Q: Let's start from the beginning. The target is an anti-sigma factor antagonist from Eubacteriales, and the binder is an antibody Fv, a paired VH and VL.
The target sequence is: MNILKVKDKDCMTIALEGRLDTVTAPEMVETVKELDCKELVVDLEKLEYISSAGLRALLVCKKAADQCGASFCVKNPTQPVFEVMRMSGFDKVLTIQRD
The starting VH and VL are: VH: EVQLVQSGAEVKKPGASVKVSCKASGYTFTLDDMYWVRQAPGQGLEWIGEIDPRGGKGNFNEKFKSRATLTVDTSTSTAYLELSSLRSEDTAVYYCARFDPYGYWGQGTLVTVSS VL: DIQMTQSPSSLSASVGDRVTITCKASQNVDGLLAWFQQKPGKAPKGLIRSVDILLSGVPSRFSGSGSGTDFTLTISSLQPEDFATYYCQQMYDVPETFGQGTKVEIK

Predicted starting complex, target first:
Amino acid sequence: MNILKVKDKDCMTIALEGRLDTVTAPEMVETVKELDCKELVVDLEKLEYISSAGLRALLVCKKAADQCGASFCVKNPTQPVFEVMRMSGFDKVLTIQRD
Amino acid sequence: EVQLVQSGAEVKKPGASVKVSCKASGYTFTLDDMYWVRQAPGQGLEWIGEIDPRGGKGNFNEKFKSRATLTVDTSTSTAYLELSSLRSEDTAVYYCARFDPYGYWGQGTLVTVSS
Amino acid sequence: DIQMTQSPSSLSASVGDRVTITCKASQNVDGLLAWFQQKPGKAPKGLIRSVDILLSGVPSRFSGSGSGTDFTLTISSLQPEDFATYYCQQMYDVPETFGQGTKVEIK
Repeated sequence: MNILKVKDKDCMTIALEGRLDTVTAPEMVETVKELDCKELVVDLEKLEYISSAGLRALLVCKKAADQCGASFCVKNPTQPVFEVMRMSGFDKVLTIQRD
Repeated sequence: EVQLVQSGAEVKKPGASVKVSCKASGYTFTLDDMYWVRQAPGQGLEWIGEIDPRGGKGNFNEKFKSRATLTVDTSTSTAYLELSSLRSEDTAVYYCARFDPYGYWGQGTLVTVSS
Repeated sequence: DIQMTQSPSSLSASVGDRVTITCKASQNVDGLLAWFQQKPGKAPKGLIRSVDILLSGVPSRFSGSGSGTDFTLTISSLQPEDFATYYCQQMYDVPETFGQGTKVEIK
């Protein structure tokens, strides 16, 4: 899995490529341990797969944003990833934006 | 149609191990995680852990982490729970279930641990 | 661990009654809460996901509500086939945990 972090002013964007699963989720969690922003965006445009461990890692990112008073959203999940989020109910918990 | 078919009932002595199988059909096995849950007689449900069928790694309830092993065989679309060092309190019905909340559960496997 | 506490532990009601079952989480679960039905000798069956979304094939007399830590399952008009034990489950944090169950008996 590739992770790209970009901070522009008060907006942190974390772009993921590949798989977010039990093996890769810890790396994602590490990226938000000392979050300092007003807006956190997790870009899933290049994410091909997400497991339950991956969904939990996204929740950790949301919790981190909540704790520092930042807004949170997930952008542009691929169709397979979005379907997993919708079927598991994470689409109701994680704000999802599509272009 | 989605089906999860589990292996048959087991009777074990304390200190032994048990391996329960859960064969999936009617969906792409690698697209969804597998849960394991147990229910002791007359009691509620207890989450054991989950496994990602593509990564082969699991998350566990700490209560079971030292004794439980979750594995998959993607060539047969089968998930396995192995529980070692069995005790009488491990007597329960063991269920596999898909993570997807469509409510797809196996029929259950009764494991009885008695001397 | 997030503890899930159901009330009541059991109840008796007549066919046609409105039944409510509550579930309280020890902390906010962000709406990652499901309800299950289990009949004796059978596997649990999913009813509701994400607090209030009925699963396919579940009768419309079942509904869920709540937010944060306090959740309710309602059966608007109890039917004979609704005799079962009902469980809530949080999927917010590991280990996932269930309520202790509510047994519904029909008089």
How does that design sit?

A: Residues are counted straight along each chain. VH covers the target's S51/S52 loop edge, R56 and the loops around R19 to V23 and Y49. There D33 H-bonds to S52, E50 pairs with R56, and F99 packs on S52, L55 and S88. VL leans on the helices, with L32 on L59, F90 and V93, Y92 on L59 and K63, and R49 at R86 and M87. Poses and binding verdicts alike are computed, judged from how a structure prediction model rates the interface, and nothing here is measured.

Q: Trial 1 joins VL G31Y and VL S50D. G31 just grazes V93, and S50 lightly touches S88, G89 and K92. How does the binder then compare with the current lead, the starting design?

A: It is predicted to bind worse, so the starting design stays the lead. Y31 still only brushes K92 and V93. D50 gains an H-bond to the backbone of G89, and VL D52 pairs with K92, but VH F99 loses its packing on S52. That loss may outweigh the new polar contacts, though the pair can't be separated.

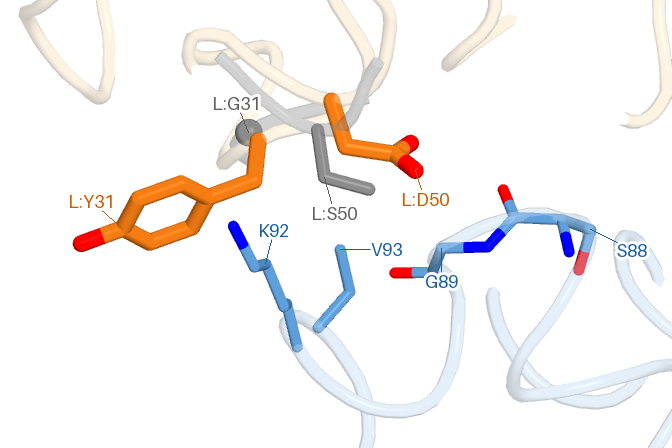
VL S50D and G31Y near the target's S88, G89, K92 and V93, with the old side chains in gray, the new ones in orange and the target in blue. Dashes in these pictures mark polar contacts in a single prediction; some don't hold up in repeat predictions, and the text doesn't count them.

Q: Trial 2 is VH R54W with VL S50W. R54 packs on R19 and Y49 despite sitting near R19's like charge, and S50 makes its light contacts as before. Would this pair hold the target more firmly?

A: No, far less firmly, by prediction, and the lead is unchanged. The model finds no placement it trusts, so there are no new contacts to read. A likely reason is bulk: two large indoles replace a flexible arginine and a tiny serine.

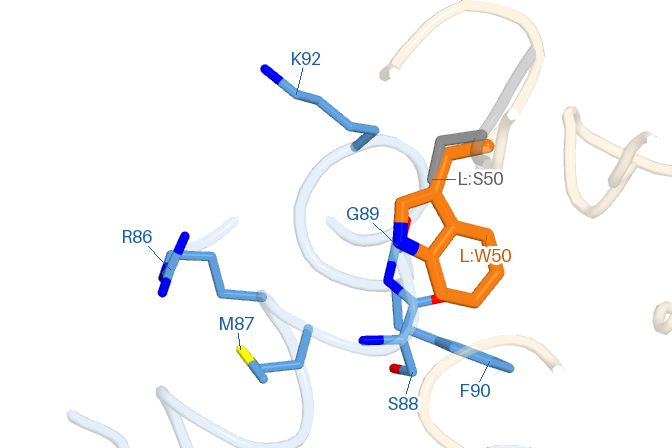
VL S50W laid onto the earlier design's pose, beside the target's R86, M87, S88, G89, F90 and K92.

Q: Trial 3 is VH D33Q with VL Y92D. D33 packs on S51 and S52 and H-bonds to S52 and its backbone, while Y92 packs on L59 and K63. Is predicted binding higher or lower?

A: Much lower, so the starting design remains the lead. Again the pose is too uncertain to give contacts. Presumably swapping an aromatic ring for a small charged group costs packing against L59, but D33Q may matter as much.

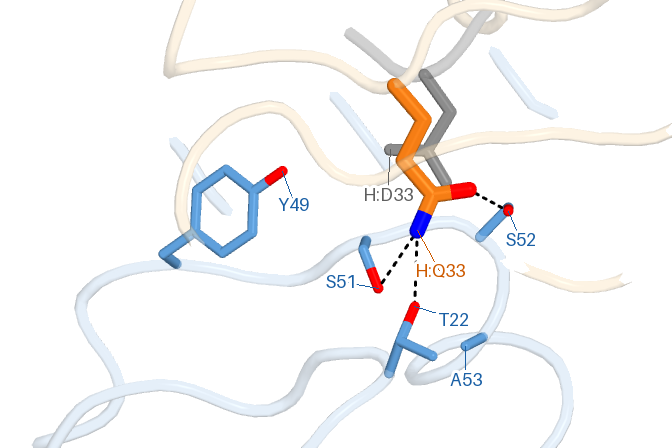
VH D33Q beside the target's T22, Y49, S51, S52 and A53.

Q: Trial 4 returns to two earlier positions with VH R54S and VL S50Y. R54 reaches R19 and Y49, and S50 skims S88, G89 and K92. Does this make the binder stick better?

A: No, the prediction is that it makes binding far worse, and the lead holds. The complex can't be placed reliably. Serine is too short to replace arginine's reach, and tyrosine is much larger than the serine it replaces, so either mutation could be to blame.

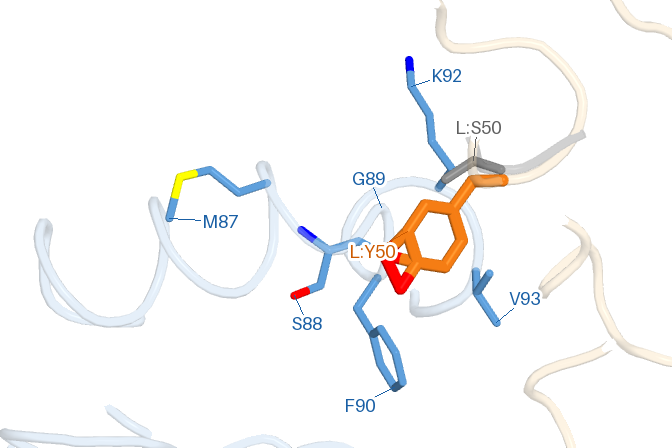
VL S50Y beside the target's M87, S88, G89, F90, K92 and V93.

Q: Trial 5 is VH D100L with VL Y92S. D100 packs on M87, and Y92 on L59 and K63. How does the variant stack up against the current lead?

A: Ahead of it, by prediction, so D100L/Y92S becomes the current lead. L100 now packs on V84, M87 and S88, while S92 only skims R56, L59 and K63. VL D30 picks up L59 and a salt bridge with K63. The likely gain is a greasy side chain on a largely greasy patch, where aspartate's charge has no partner.

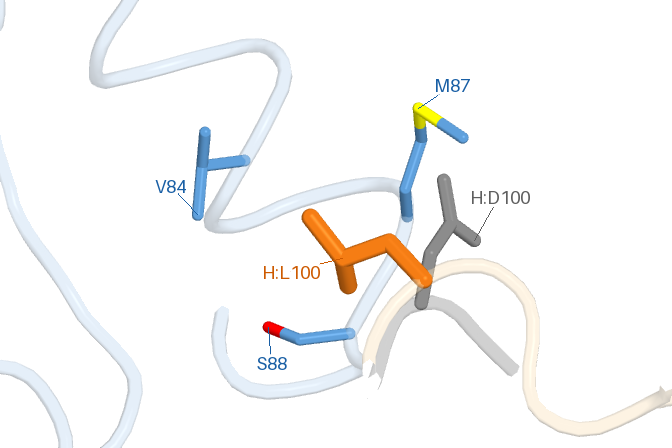
VH D100L beside the target's V84, M87 and S88.

Q: Trial 6 is VH D52M with VH F99Q. In the lead, D52 H-bonds to Y49 and packs on Y49 and S51, though it lies near D21's like charge. F99 packs on S52, L55 and S88. Is this variant predicted to be the better binder?

A: No, it is predicted worse, and the lead from trial 5 stands. M52 packs on D21 and T22, Q99 keeps only S52, and VH E50 loses its H-bond to S52. Polar glutamine probably suits the L55 surface less well than phenylalanine, but the loss of D52 is mixed in.

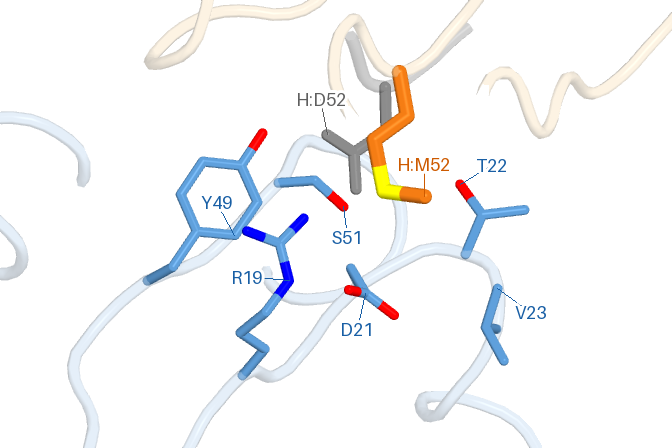
VH D52M beside the target's R19, D21, T22, V23, Y49 and S51.

Q: Trial 7 is VH D52R with VH R54Y. D52 has the Y49 and S51 contacts just described, and R54 packs on R19 and Y49. How does the binder compare with the current lead?

A: Its binding is predicted to be worse, so the lead doesn't move. R52 does form a salt bridge with D21, but it also crowds R19 with like charge. Y54 keeps R19 and loses Y49. One new ion pair apparently doesn't repay the lost Y49 contacts.

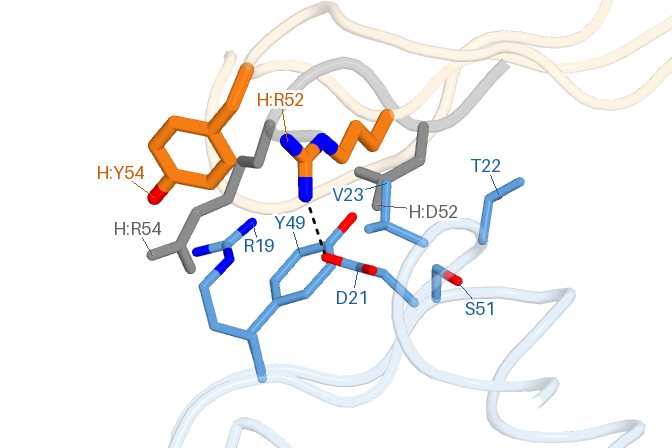
VH D52R and R54Y beside the target's R19, D21, T22, V23, Y49 and S51.

Q: Trial 8 is VH D33N with VH R54D. D33 packs on S51 and H-bonds to S52 and its backbone, and R54 again touches R19 and Y49. Would this version hold on more firmly?

A: No, less firmly, according to the prediction, and the lead is kept. D54 gains a salt bridge with R19, and VH L31 packs on Y49. N33, however, keeps only the H-bond to S52. The thinner contact at S51 and S52 may be what costs it, even though asparagine is nearly aspartate's size.

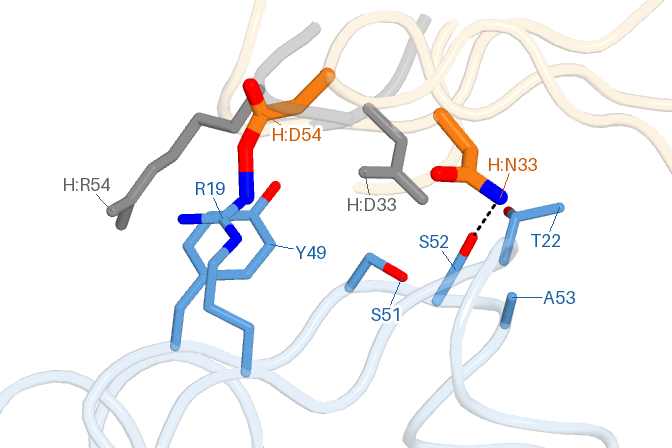
VH D33N and R54D beside the target's R19, T22, Y49, S51, S52 and A53.

Q: Trial 9 is VH G55A with VL E96W. G55 lightly touches R19 and V23, and E96 forms a salt bridge with R56. Is predicted binding higher or lower?

A: Higher, so G55A/E96W joins the current lead. A55 lightly touches R19, D21 and V23, while W96 only grazes R56. These contacts don't explain the gain, since a salt bridge is lost and little visible replaces it. VH E50 still pairs with R56, which may make E96 dispensable.

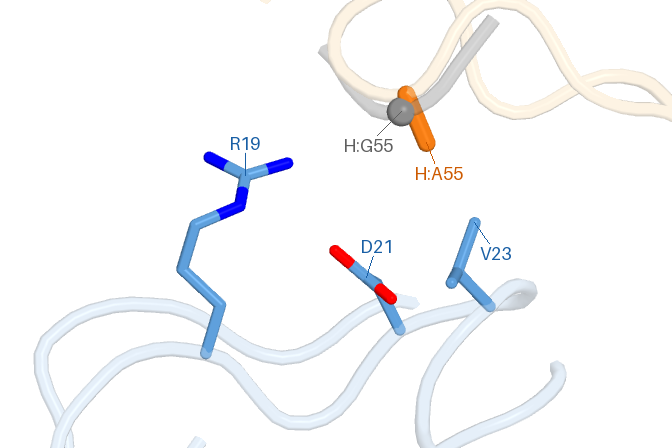
VH G55A beside the target's R19, D21 and V23.

Q: Trial 10 is VL G31V with VL S92Y, which restores the starting tyrosine. G31 has no steady contact in the lead, and S92 only skims R56, L59 and K63. Does this make the binder stick better?

A: Yes, it is predicted to improve binding, and both mutations enter the lead. V31 packs on K92, and Y92 packs on L59 and K63 again. VL D30 gives up L59 and K63, and I53 loosens from K92. The added nonpolar and aromatic surface probably outweighs those losses, but the two mutations share the credit.

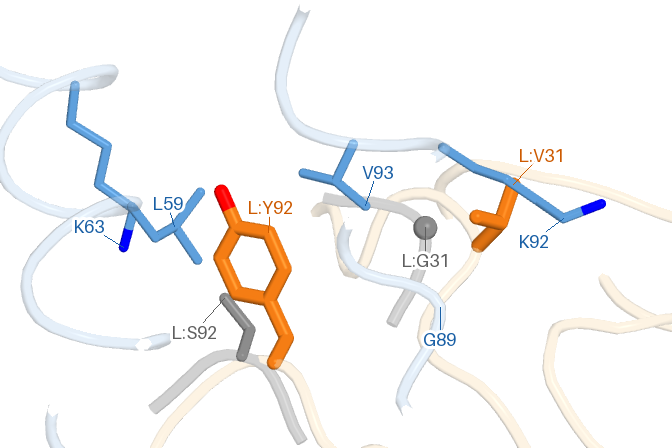
VL S92Y and G31V beside the target's L59, K63, G89, K92 and V93.

Q: Trial 11 is VH D33L with VH D52Y. D33 packs on S51 and H-bonds to S52 and its backbone. D52 now H-bonds to Y49 and the backbone of T22 and packs on S51. How does the variant stack up?

A: Far behind the current lead, by prediction, so the lead from trial 10 stays. No trustworthy pose emerges. Leucine's side chain can't H-bond, so losing D33's polar contacts is a plausible cause, with D52Y possibly adding to it.

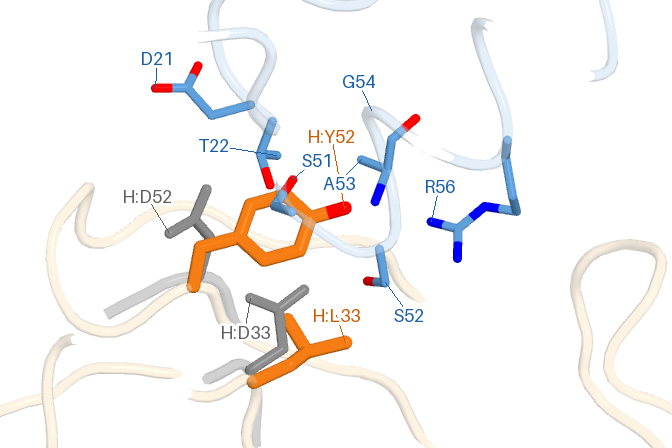
VH D52Y and D33L laid onto the earlier design's pose, beside the target's D21, T22, S51, S52, A53, G54 and R56.

Q: Trial 12 is VL R49E with VL D93E. R49, a framework residue, H-bonds to the backbone of R86 and M87 and packs on M87, although R86 carries like charge. D93 grazes R56. Is this predicted to be the better binder?

A: No, it is predicted to be much worse, and the lead is unchanged. E49 barely reaches M87. E93 gains a salt bridge with K63, but VH R54 loses Y49 and VH Y102 loses its packing on S88. The shorter glutamate probably can't replace arginine's reach and H-bonds.

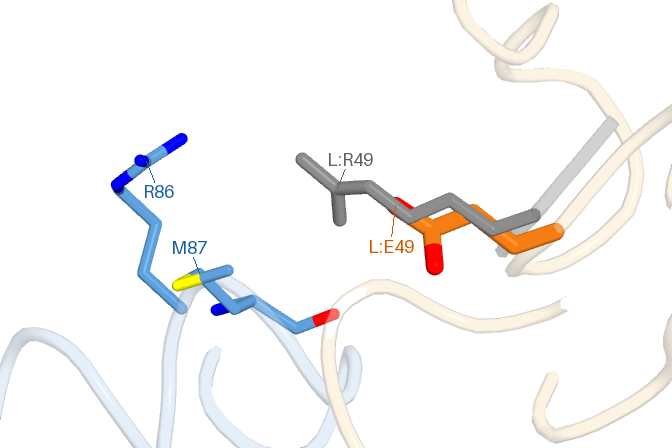
VL R49E beside the target's R86 and M87.

Q: Trial 13 is VH R54M with VH Y102F. R54 packs on R19 and Y49, and Y102 packs on S88 and H-bonds to its backbone. How does the binder compare with the current lead?

A: The two are predicted to bind comparably, so the lead is kept. M54 holds R19 but not Y49. F102 still packs on S88 but has no hydroxyl to make the H-bond. VH D52 trades its Y49 H-bond for a salt bridge with R19, which may help balance the losses.

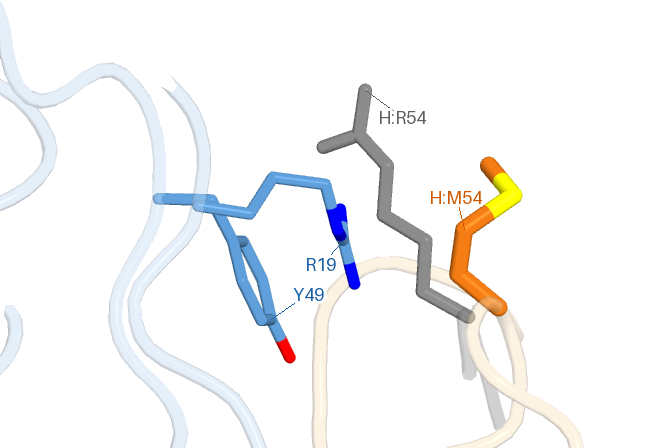
VH R54M beside the target's R19 and Y49.

Q: Trial 14 is VH L100D, a return to the starting residue, with VL D30Q. L100 packs on V84, M87 and S88, and D30 on V93. Would the target be held more firmly?

A: No, far less firmly, by prediction, and the lead remains. D100 makes no steady contact, and VH Y102 lets go of S88. Q30 still packs on V93. The likely cause is a charged group replacing a nonpolar one against V84 and M87, which agrees with trial 5, though each trial carried a second mutation.

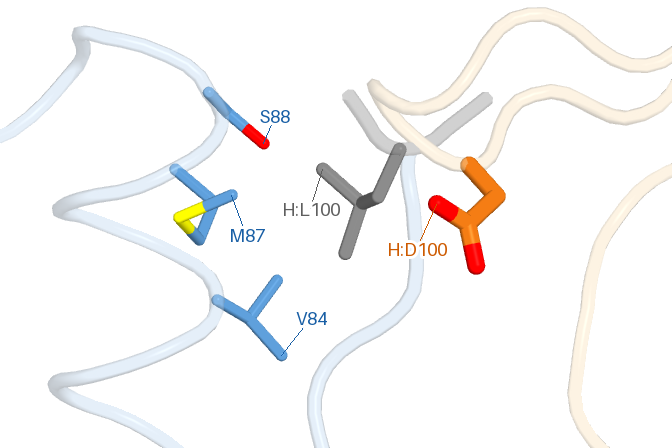
VH L100D beside the target's V84, M87 and S88.

Q: Trial 15 is VH D52S with VL I53P. D52 H-bonds to Y49 and the backbone of T22 and packs on S51, and I53 lightly touches K92. Is predicted binding higher or lower?

A: Lower, so the lead stays put. S52 only skims D21, T22 and S51, and P53 touches K92 as lightly as before. VH D33 gains an H-bond to Y49, but VH R54 loses its packing there. Serine is shorter and uncharged, which probably weakens this corner.

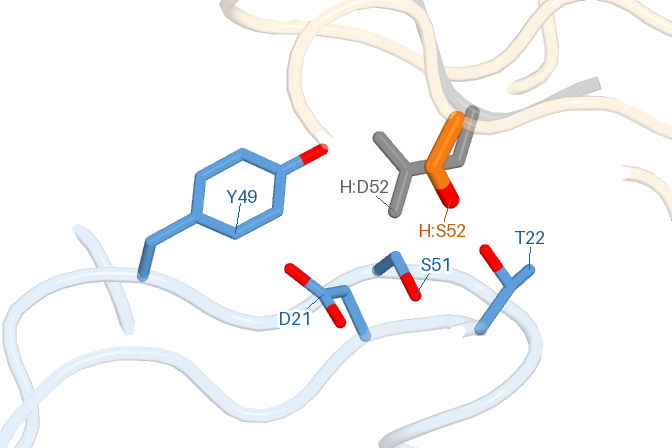
VH D52S beside the target's D21, T22, Y49 and S51.

Q: Trial 16 is VH P101I with VL Y92W. P101 packs on M87, and Y92 on L59 and K63. Does this make the binder stick better?

A: No, it is predicted to bind worse, and the lead is kept. I101 still packs on M87, and W92 still covers L59 and K63, with its backbone H-bonding to K63. Elsewhere, VH Y102 loses S88 and VL L32 loses G89. The larger ring may disturb its neighbours, but the contacts don't settle it.

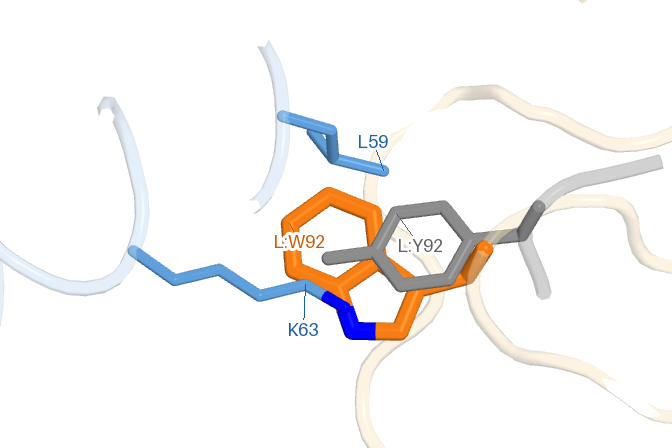
VL Y92W beside the target's L59 and K63.

Q: Which design comes out on top overall?

A: The lead from trial 10 does. It differs from the start by VH G55A and D100L and VL G31V and E96W, and it is predicted to bind far better than the starting design.
The final VH and VL are: VH: EVQLVQSGAEVKKPGASVKVSCKASGYTFTLDDMYWVRQAPGQGLEWIGEIDPRAGKGNFNEKFKSRATLTVDTSTSTAYLELSSLRSEDTAVYYCARFLPYGYWGQGTLVTVSS VL: DIQMTQSPSSLSASVGDRVTITCKASQNVDVLLAWFQQKPGKAPKGLIRSVDILLSGVPSRFSGSGSGTDFTLTISSLQPEDFATYYCQQMYDVPWTFGQGTKVEIK

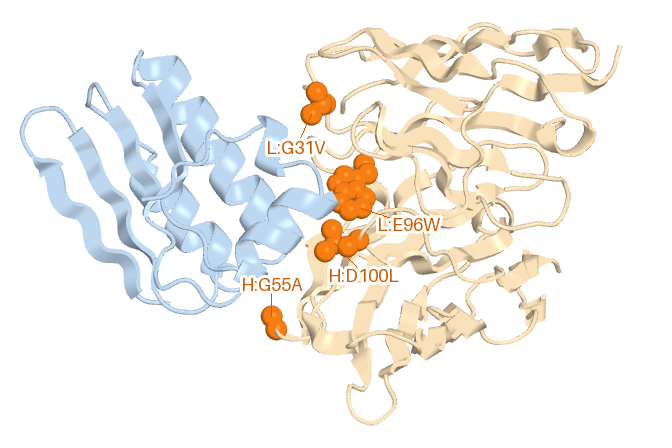
The whole final complex, with the target in pale blue, the binder in pale orange and the side chains that differ from the start as orange spheres.

Q: So what does this target want from a binder?

A: The predictions favor a polar, acidic VH edge beside a nonpolar centre. At VH 33, aspartate serves S51 and S52, and Q, N and L all come out worse. At VH 52, aspartate also beats M, R, Y and S. Every one of those trials carried a second mutation, so the pattern is suggestive, not proof. VH E50, paired with R56, was never varied.

At VH 100, leucine against V84, M87 and S88 is the best-supported choice, and aspartate is best avoided. VH F99 appears to want an aromatic ring, on one paired trial. VH 54 favors a long side chain: methionine roughly matches arginine, while W, S, Y and D fare worse in their pairs.

On VL, arginine at 49 appears important for R86 and M87. Tyrosine at 92 suits L59 and K63, though serine was tolerated alongside D100L. Valine at 31 looks useful on K92. Position 50 is best left small, since D, W and Y all sit in losing pairs. The gain from VH G55A and VL E96W remains unexplained, and new salt bridges alone are a poor guide, as trials 7, 8 and 12 show.